# Antibody Fv variants against a putative acetyltransferase from Eubacteriales

Target, the putative acetyltransferase: MGKGYGRALLQAVVDKLAGMGCRDILLWVLAENERAKRFYEKNGFAESGAYLDDNIGGKALKEVQYVRHVE

Starting Fv, with heavy (HC) and light (LC) chains each numbered sequentially: VH: QVQLVQSGGEVKKPGASVKVSCKASGYTLTYGFISWVRQAPGQGLEWMGWIDAFNGRTKYAQKVQGRVSMTIDTHTSTANMELRSLRSDDTAVYYCAKNVVKFSDDGKKAYHGVWGQGTTVTVSS VL: DVVMTQSPLSLPVTLGQPASISCRSSQSLLDSSGDTQLSWFQQRPGQSPRRLIYKVSNRDSGVPDRFSGSGSGTDFTLKISRVEAEDVGVYYCMQRSHSPPTFGGGTKVEIK

Modelled complex:
């Protein structure tokens, strides 16, 4: 149910950025957030292979970089 | 047809510096890591570090920390690695590498690891 | 640093026969996100390395399906189902589940 709103909003952002001339759209996702990762993958994004690795309070925090290319 | 084209080989004396360039052809360096890996003669592969093309953040291998600098010139789509205070055991082939995501017309995504052709750096007295 | 140990160091093979290369890590490569960042590379004589496999079992674009990867935790395997003459070279595993990334020492595949 909630994916309908998220997809529409995401597409609007992508269209706006593409209209501004952006060809590679980037975002960061917490590595543990499988729901967000699946959502972006279904919406044309892929892992770039880059990541941010941090250790706060003895807990590893990792963010993975996602990219979508717009022609 | 993404290619990484590296600068030519160099012969250096101990104590000198070397700068190896890695130019992306067929696309612009806007995302992902550009990684640097070296291979001493007859030896295996050794990771030297990476730079994130988006924000310029770097991480260096401890063995070369303090002697290496990695940068990206987004205007020329060129990554550079400089190694200072060269020693004879820095003699190696130096490679740049990048993961490339290819987006196909049917929405499928493919991953391709692209490596430069290598740059031989020889450090001899 | 995570030590990656490959075996065998040298692997003479007969054309058309299967080959298997082992890679063992000193620590589990299962990261906190549930991913295992284990890759395999091929370096043909005189050439740059070429990625074959990423995330244990996914073939890189353009890699023939005779190459397959498997494993989990600390033990990983690259298999070539039917060795061809072009498969001669040195094969490396590499992990990037832990910082810094580290390579195995290599396995030389040659035709006997």

All structures and binding outcomes described here came from a structure prediction model, and none was measured.

## 1. LC D31I + LC K55S

These swaps replaced LC D31, which formed a salt bridge with target K62, and LC K55, which formed one with target E47. The variant was predicted to weaken binding greatly, and the starting design remained the running best. No reliable bound arrangement emerged. Neither isoleucine nor serine can pair charges, so the lost salt bridges were a plausible cause, although their shares could not be separated.

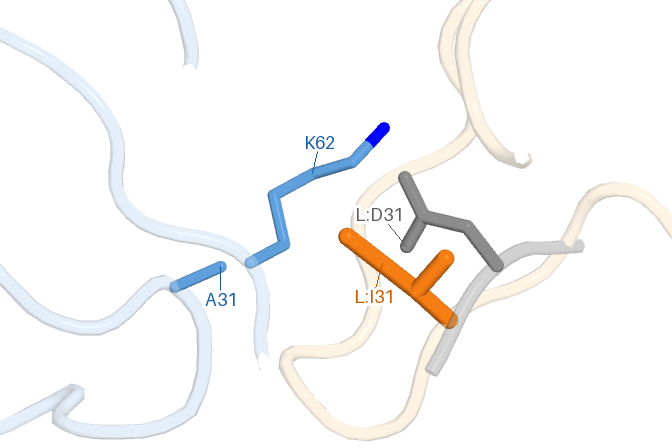
LC D31I near target A31 and K62, with the old side chain in gray, the new one in orange and target residues in blue. Throughout, dashed lines are the polar contacts of just the one model drawn; some don't hold up in repeat predictions, and the text doesn't count them.

## 2. HC F54N + LC Q37Y

HC F54 lay against target L26, while LC Q37 had no consistent contact with the target. Together the swaps were predicted to strengthen binding, and both entered the running best. HC N54 kept the L26 contact, and LC Y37 donated a hydrogen bond to target E47. Nearby, LC R96 shifted from target G49 to Y51. Tyrosine's longer reach may have put an idle position to use, but neither swap was tested alone.

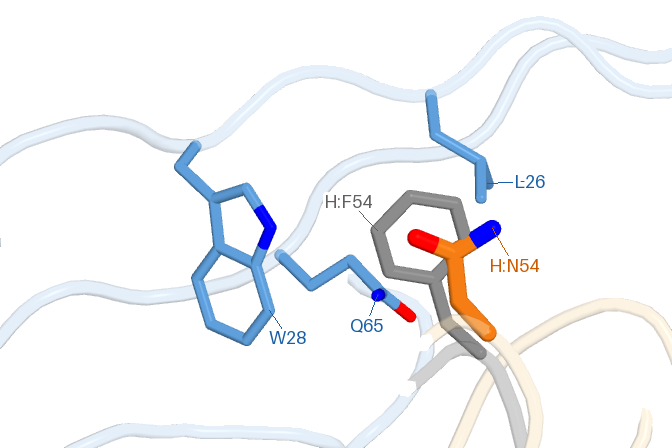
HC F54N beside target L26, W28 and Q65.

## 3. HC R57H + LC R96T

HC R57 rested on target L52, and LC R96 lay against target Y51, close to the like charge of target K62. A large weakening of binding was predicted, so both arginines stayed. The variant could not be placed on the target with confidence. The shorter side chains may have failed to reach the surfaces that the arginines covered, outweighing any relief of charge repulsion.

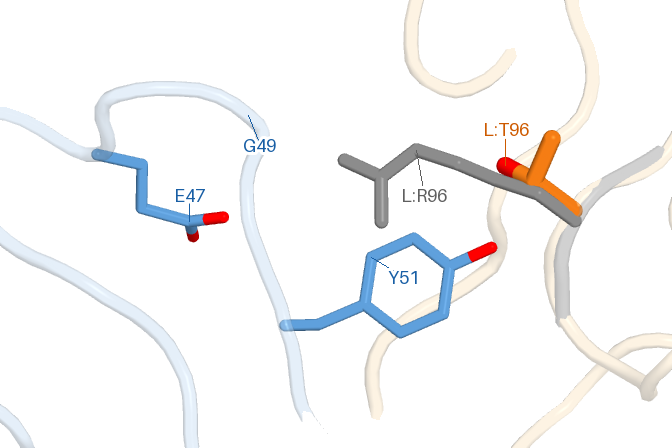
LC R96T overlaid on the earlier design's pose, with target E47, G49 and Y51.

## 4. HC F103Q + LC R96I

HC F103, in CDR-H3, covered target A46, V67, R68 and H69, while LC R96 touched target Y51. This pair was predicted to weaken binding sharply and was dropped. The bound position was too uncertain to assign contacts. Polar, flexible glutamine was probably a poor substitute for a flat ring on this patch, though the isoleucine could also have contributed.

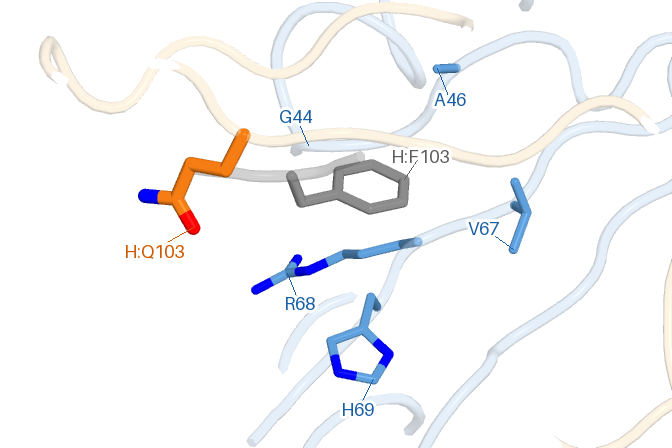
HC F103Q overlaid on the earlier design's pose, with target G44, A46, V67, R68 and H69.

## 5. HC F103A + LC Y37W

Here the swaps replaced the HC F103 ring on the target patch around V67 and the LC Y37 hydroxyl bonded to target E47. Binding was predicted to weaken greatly, leaving variant 2 as the running best. No dependable complex was obtained. Alanine would leave most of the patch uncovered, and tryptophan is bulkier than tyrosine and lacks its hydroxyl; either could have been responsible.

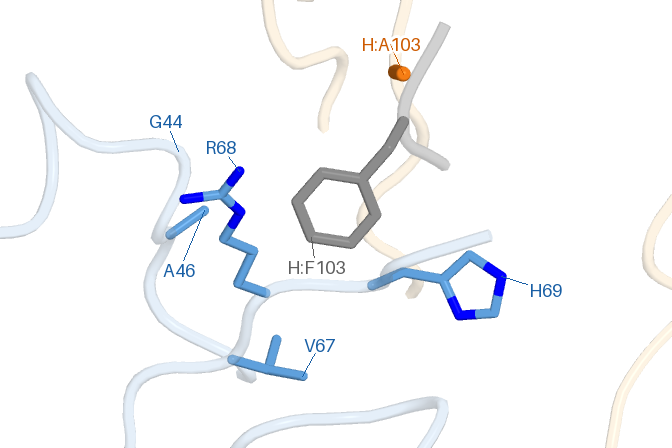
HC F103A near target G44, A46, V67, R68 and H69.

## 6. HC F103Y + HC K109H

Alongside HC F103 and its patch, HC K109 hydrogen-bonded to the backbone of target E41 and F45 and touched G44 and A46. The swaps were predicted to weaken binding and were not kept. HC Y103 touched only target G44, while HC H109 bonded to the G44 and F45 backbone and no longer reached E41. HC R57 and LC R96 also lost their target contacts. Uncovering target V67, R68 and H69 was a likely cost, even though an aromatic ring remained.

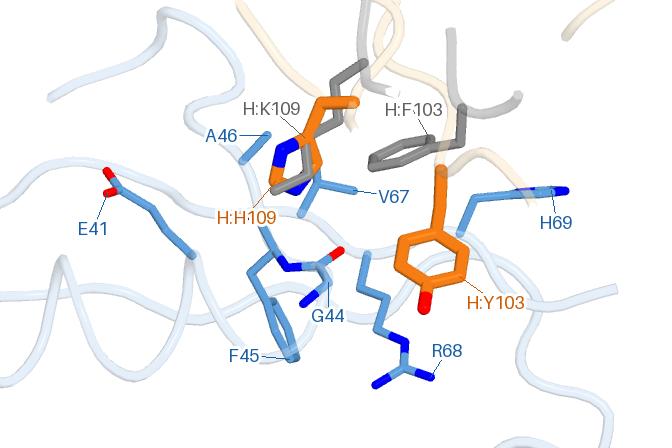
HC F103Y + HC K109H with target E41, G44, F45, A46, V67, R68 and H69.

## 7. HC D52L + HC F103W

HC D52 only grazed target W28 and Q65, whereas HC F103 spanned target A46, V67, R68 and H69. This variant was predicted to strengthen binding and became the running best. HC L52 settled against target W28. HC W103 still covered V67, R68 and H69 and added a hydrogen bond to the target G44 backbone. HC V101 picked up target A46, and HC N54 bonded to target Q65. Both swaps plausibly helped: leucine suits an aromatic neighbor, and tryptophan combines a broad ring with a hydrogen-bond donor.

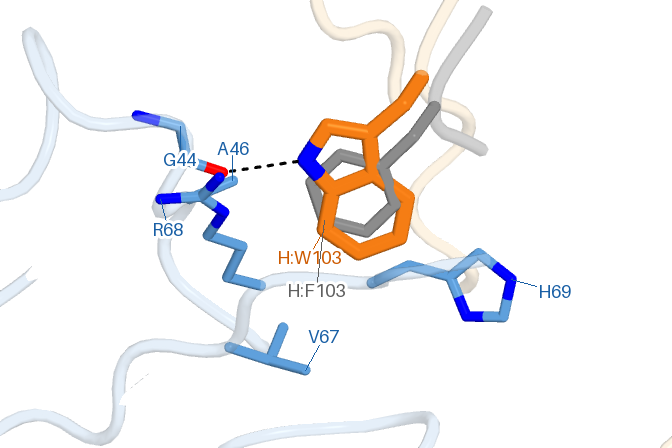
HC F103W among target G44, A46, V67, R68 and H69.

## 8. HC L52D + LC D35S

HC L52 sat against target W28. LC D35 formed a salt bridge with target K37 but lay near the acidic E34 and E47. The pair was predicted to weaken binding, and variant 7 was retained. The restored HC D52 scarcely met W28, LC S35 only brushed K37, and HC N54 lost its bond to target Q65. Giving up nonpolar contact and a salt bridge apparently cost more than removing the repulsion gained.

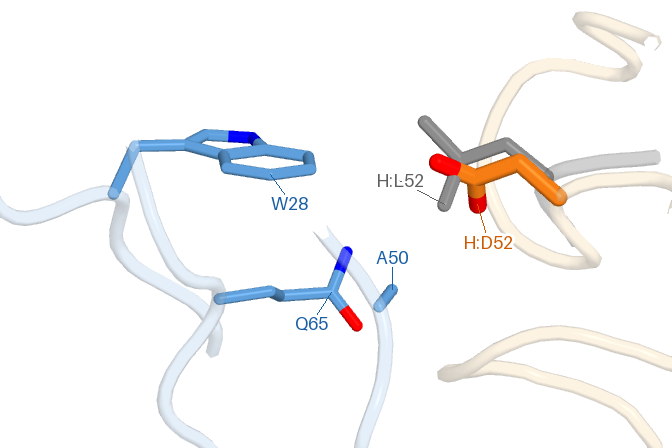
HC L52D near target W28, A50 and Q65.

## 9. HC F33L + LC S97N

HC F33 lay on target A50 and Y51, and LC S97 made marginal contact with target K62. Predicted binding was essentially unchanged, and neither swap was carried forward. HC L33 kept the A50 and Y51 contacts, LC N97 made a backbone hydrogen bond to K62, and HC W50 engaged target Y51. Leucine seemed an adequate nonpolar substitute here, unless the new contacts masked a loss.

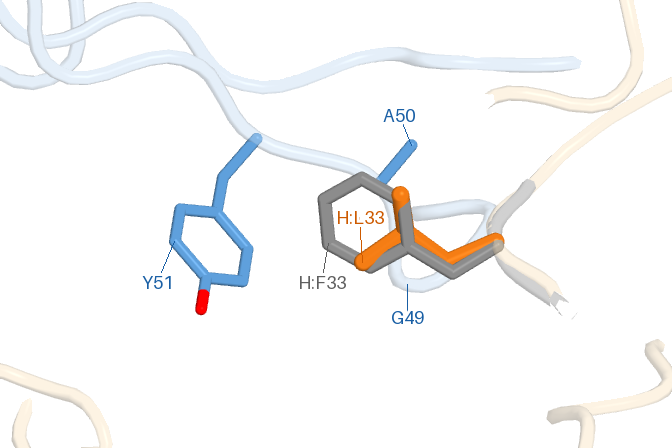
HC F33L beside target G49, A50 and Y51.

## 10. HC G32T + HC N99S

The backbone of HC G32 hydrogen-bonded to target Q65, and HC N99 bonded to the backbone of target S48. These swaps were predicted to weaken binding and were set aside. HC T32 had no stable target contact, HC S99 only skimmed S48 and G49, and HC N54 lost target L26 and Q65. Branched threonine may have disturbed a close backbone approach, while serine was probably too short to replace the asparagine amide.

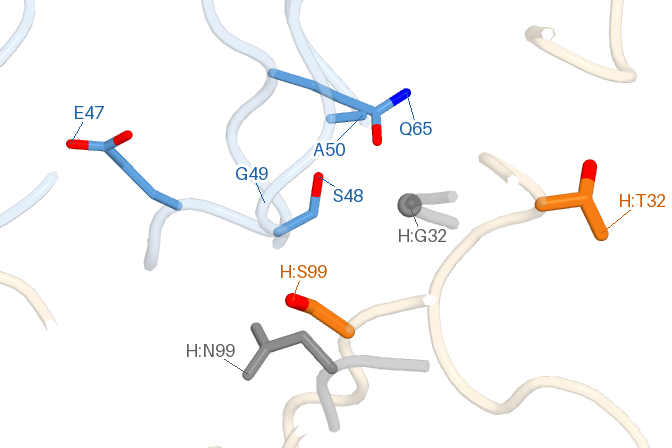
HC G32T + HC N99S with target E47, S48, G49, A50 and Q65.

## 11. HC F33G + HC R57P

HC F33 covered target A50 and Y51, while HC R57 touched target L52 and by now formed a salt bridge with target D54. The prediction was for greatly weakened binding, so the running best stood. HC G33 barely reached A50, and HC P57 kept L52 without the salt bridge. HC N54 also left target L26 and Q65. Glycine probably left a gap that leucine had been able to fill, and proline may have distorted CDR-H2.

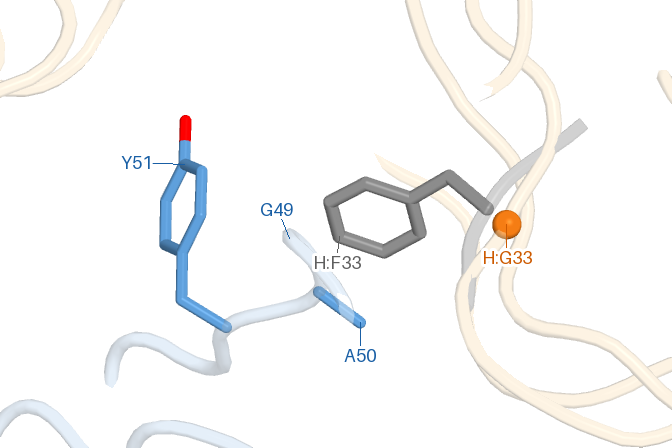
HC F33G near target G49, A50 and Y51.

## 12. LC S32G + LC R96H

LC S32 hydrogen-bonded to target E32, and LC R96 lay against target G49 and Y51. The variant was predicted to leave binding about the same and was not adopted. LC G32 lost the hydrogen bond, while LC H96 kept Y51 and made a backbone hydrogen bond to target K62. LC D31 switched its salt bridge from target K62 to K37. Gains and losses may have balanced, and arginine appeared not to be essential at LC 96.

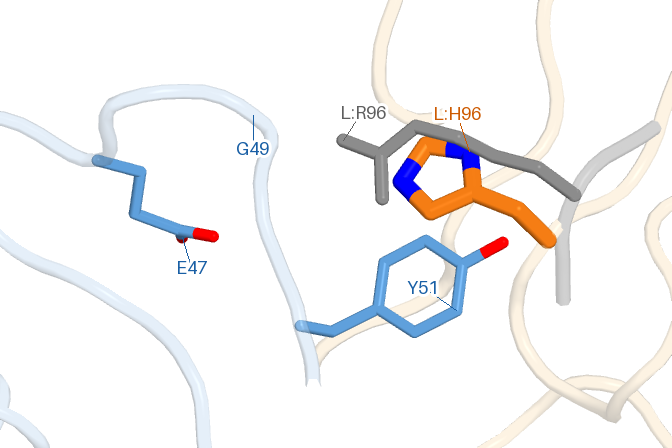
LC R96H beside target E47, G49 and Y51.

## 13. HC Y31F + HC W103Y

HC Y31 touched target D24, L26, S48 and V67. HC W103 covered target V67, R68 and H69 and bonded to the G44 backbone. Together the swaps were predicted to weaken binding substantially, and both were discarded. HC F31 kept the same neighbors, but HC Y103 retained only the G44 bond, and HC N99 lost its bond to target S48. As in variant 6, tyrosine left the V67 patch uncovered, making it the likelier cause, though a role for the HC Y31 hydroxyl was not excluded.

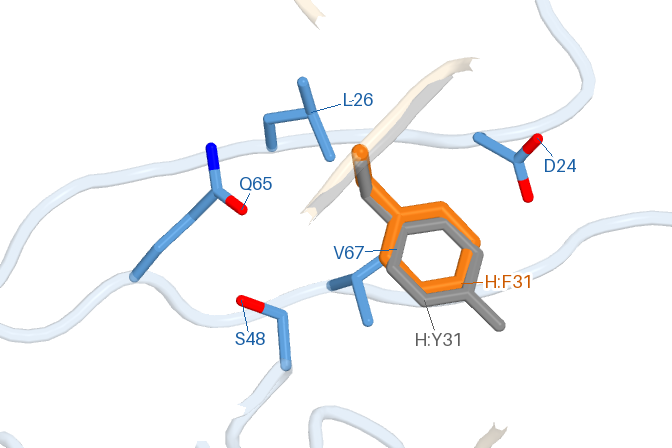
HC Y31F among target D24, L26, S48, Q65 and V67.

## 14. LC D35Y + LC P101F

LC D35 paired with target K37 while sitting near the like charges of target E34 and E47; LC P101 hardly touched target Y51. The swaps were predicted to strengthen binding, and both joined the running best. LC Y35 lay against target A31, E47, K62 and V64 and hydrogen-bonded to K37 and E47. LC Y37 gained target Y51 and K62, although LC K55 lost its salt bridge to E47. LC F101 remained peripheral. The contacts thus pointed to LC Y35, whose neutral hydroxyl can serve both acidic and basic partners, but that swap was not isolated.

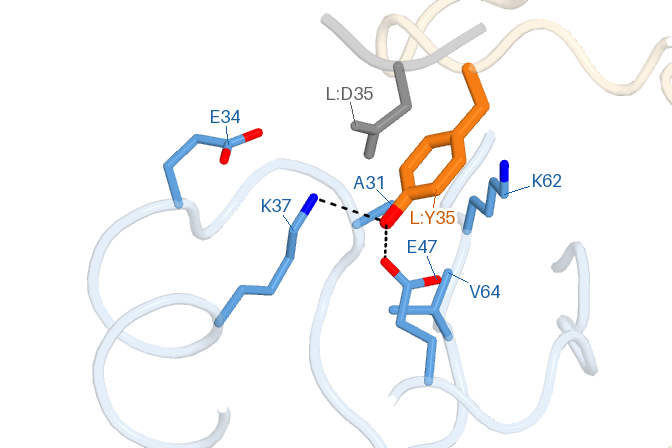
LC D35Y among target A31, E34, K37, E47, K62 and V64.

## 15. HC G32R + HC N99A

These swaps revisited HC G32, whose backbone bonded to target Q65, and HC N99, which bonded to the target S48 backbone. Binding was predicted to weaken severely, and variant 14 remained the running best. No trustworthy binding mode was found. Arginine may have crowded a site suited to glycine, and alanine has no side-chain group for hydrogen bonding. As in variant 10, the two effects could not be told apart.

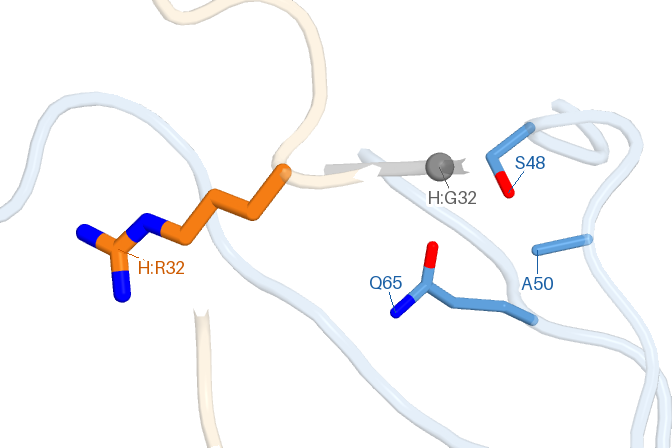
HC G32R overlaid on the earlier design's pose, with target S48, A50 and Q65.

## 16. HC F33L + LC Y35P

HC F33 rested on target A50 and Y51, while LC Y35 bridged target K37 and E47 and touched A31, K62 and V64. This combination was predicted to weaken binding and was not kept. LC P35 only grazed K37 and E47, LC Y37 lost target K62, and HC L33 held only A50. The salt bridge from LC K55 to target E47 returned. Because HC F33L had been tolerated in variant 9, losing the tyrosine was the more probable cause.

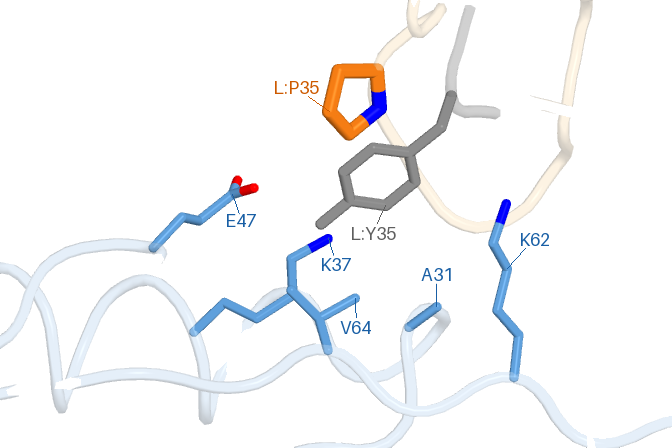
LC Y35P near target A31, K37, E47, K62 and V64.

## Final design and target preferences

Variant 14 was the best overall, carrying HC D52L + HC F54N + HC F103W + LC D35Y + LC Q37Y + LC P101F. It was predicted to bind far more strongly than the starting design, with a confidently modelled interface.

Final sequence: VH: QVQLVQSGGEVKKPGASVKVSCKASGYTLTYGFISWVRQAPGQGLEWMGWILANNGRTKYAQKVQGRVSMTIDTHTSTANMELRSLRSDDTAVYYCAKNVVKWSDDGKKAYHGVWGQGTTVTVSS VL: DVVMTQSPLSLPVTLGQPASISCRSSQSLLDSSGYTYLSWFQQRPGQSPRRLIYKVSNRDSGVPDRFSGSGSGTDFTLKISRVEAEDVGVYYCMQRSHSPFTFGGGTKVEIK

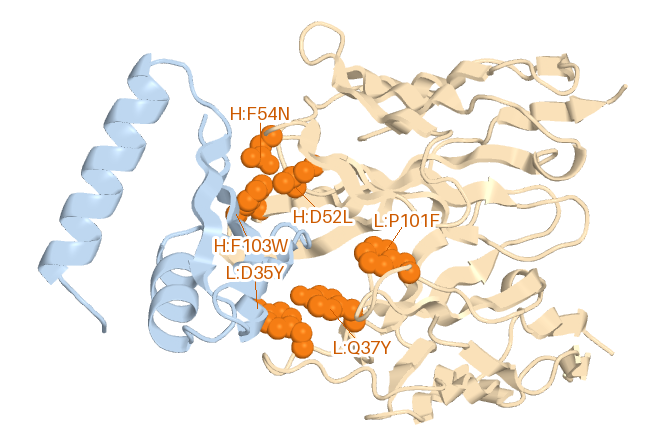
The whole final complex, with the target in pale blue, the binder in pale orange and side chains that differ from the start as orange spheres.

The predictions favored nonpolar cover on the target's strands: tryptophan at HC 103 over V67, R68 and H69, leucine at HC 52 against W28, tyrosine at HC 31 over L26 and V67, and phenylalanine, or possibly leucine, at HC 33 on A50 and Y51. On the charged surface around target K37, E47 and K62, they favored tyrosines at LC 35 and LC 37, with LC D31 paired to K62. They also favored retaining HC G32 beside target Q65, HC R57 on target L52, and HC N99 and HC K109 as donors to the target backbone. Arginine or histidine suited LC 96.

Since all swaps came in pairs, the warnings were inferences. The predictions disfavored glutamine, alanine or tyrosine at HC 103, glycine at HC 33, serine or proline at LC 35, and threonine or isoleucine at LC 96. They also argued against enlarging HC G32 while shortening HC N99, and against removing the LC D31 and LC K55 charges together.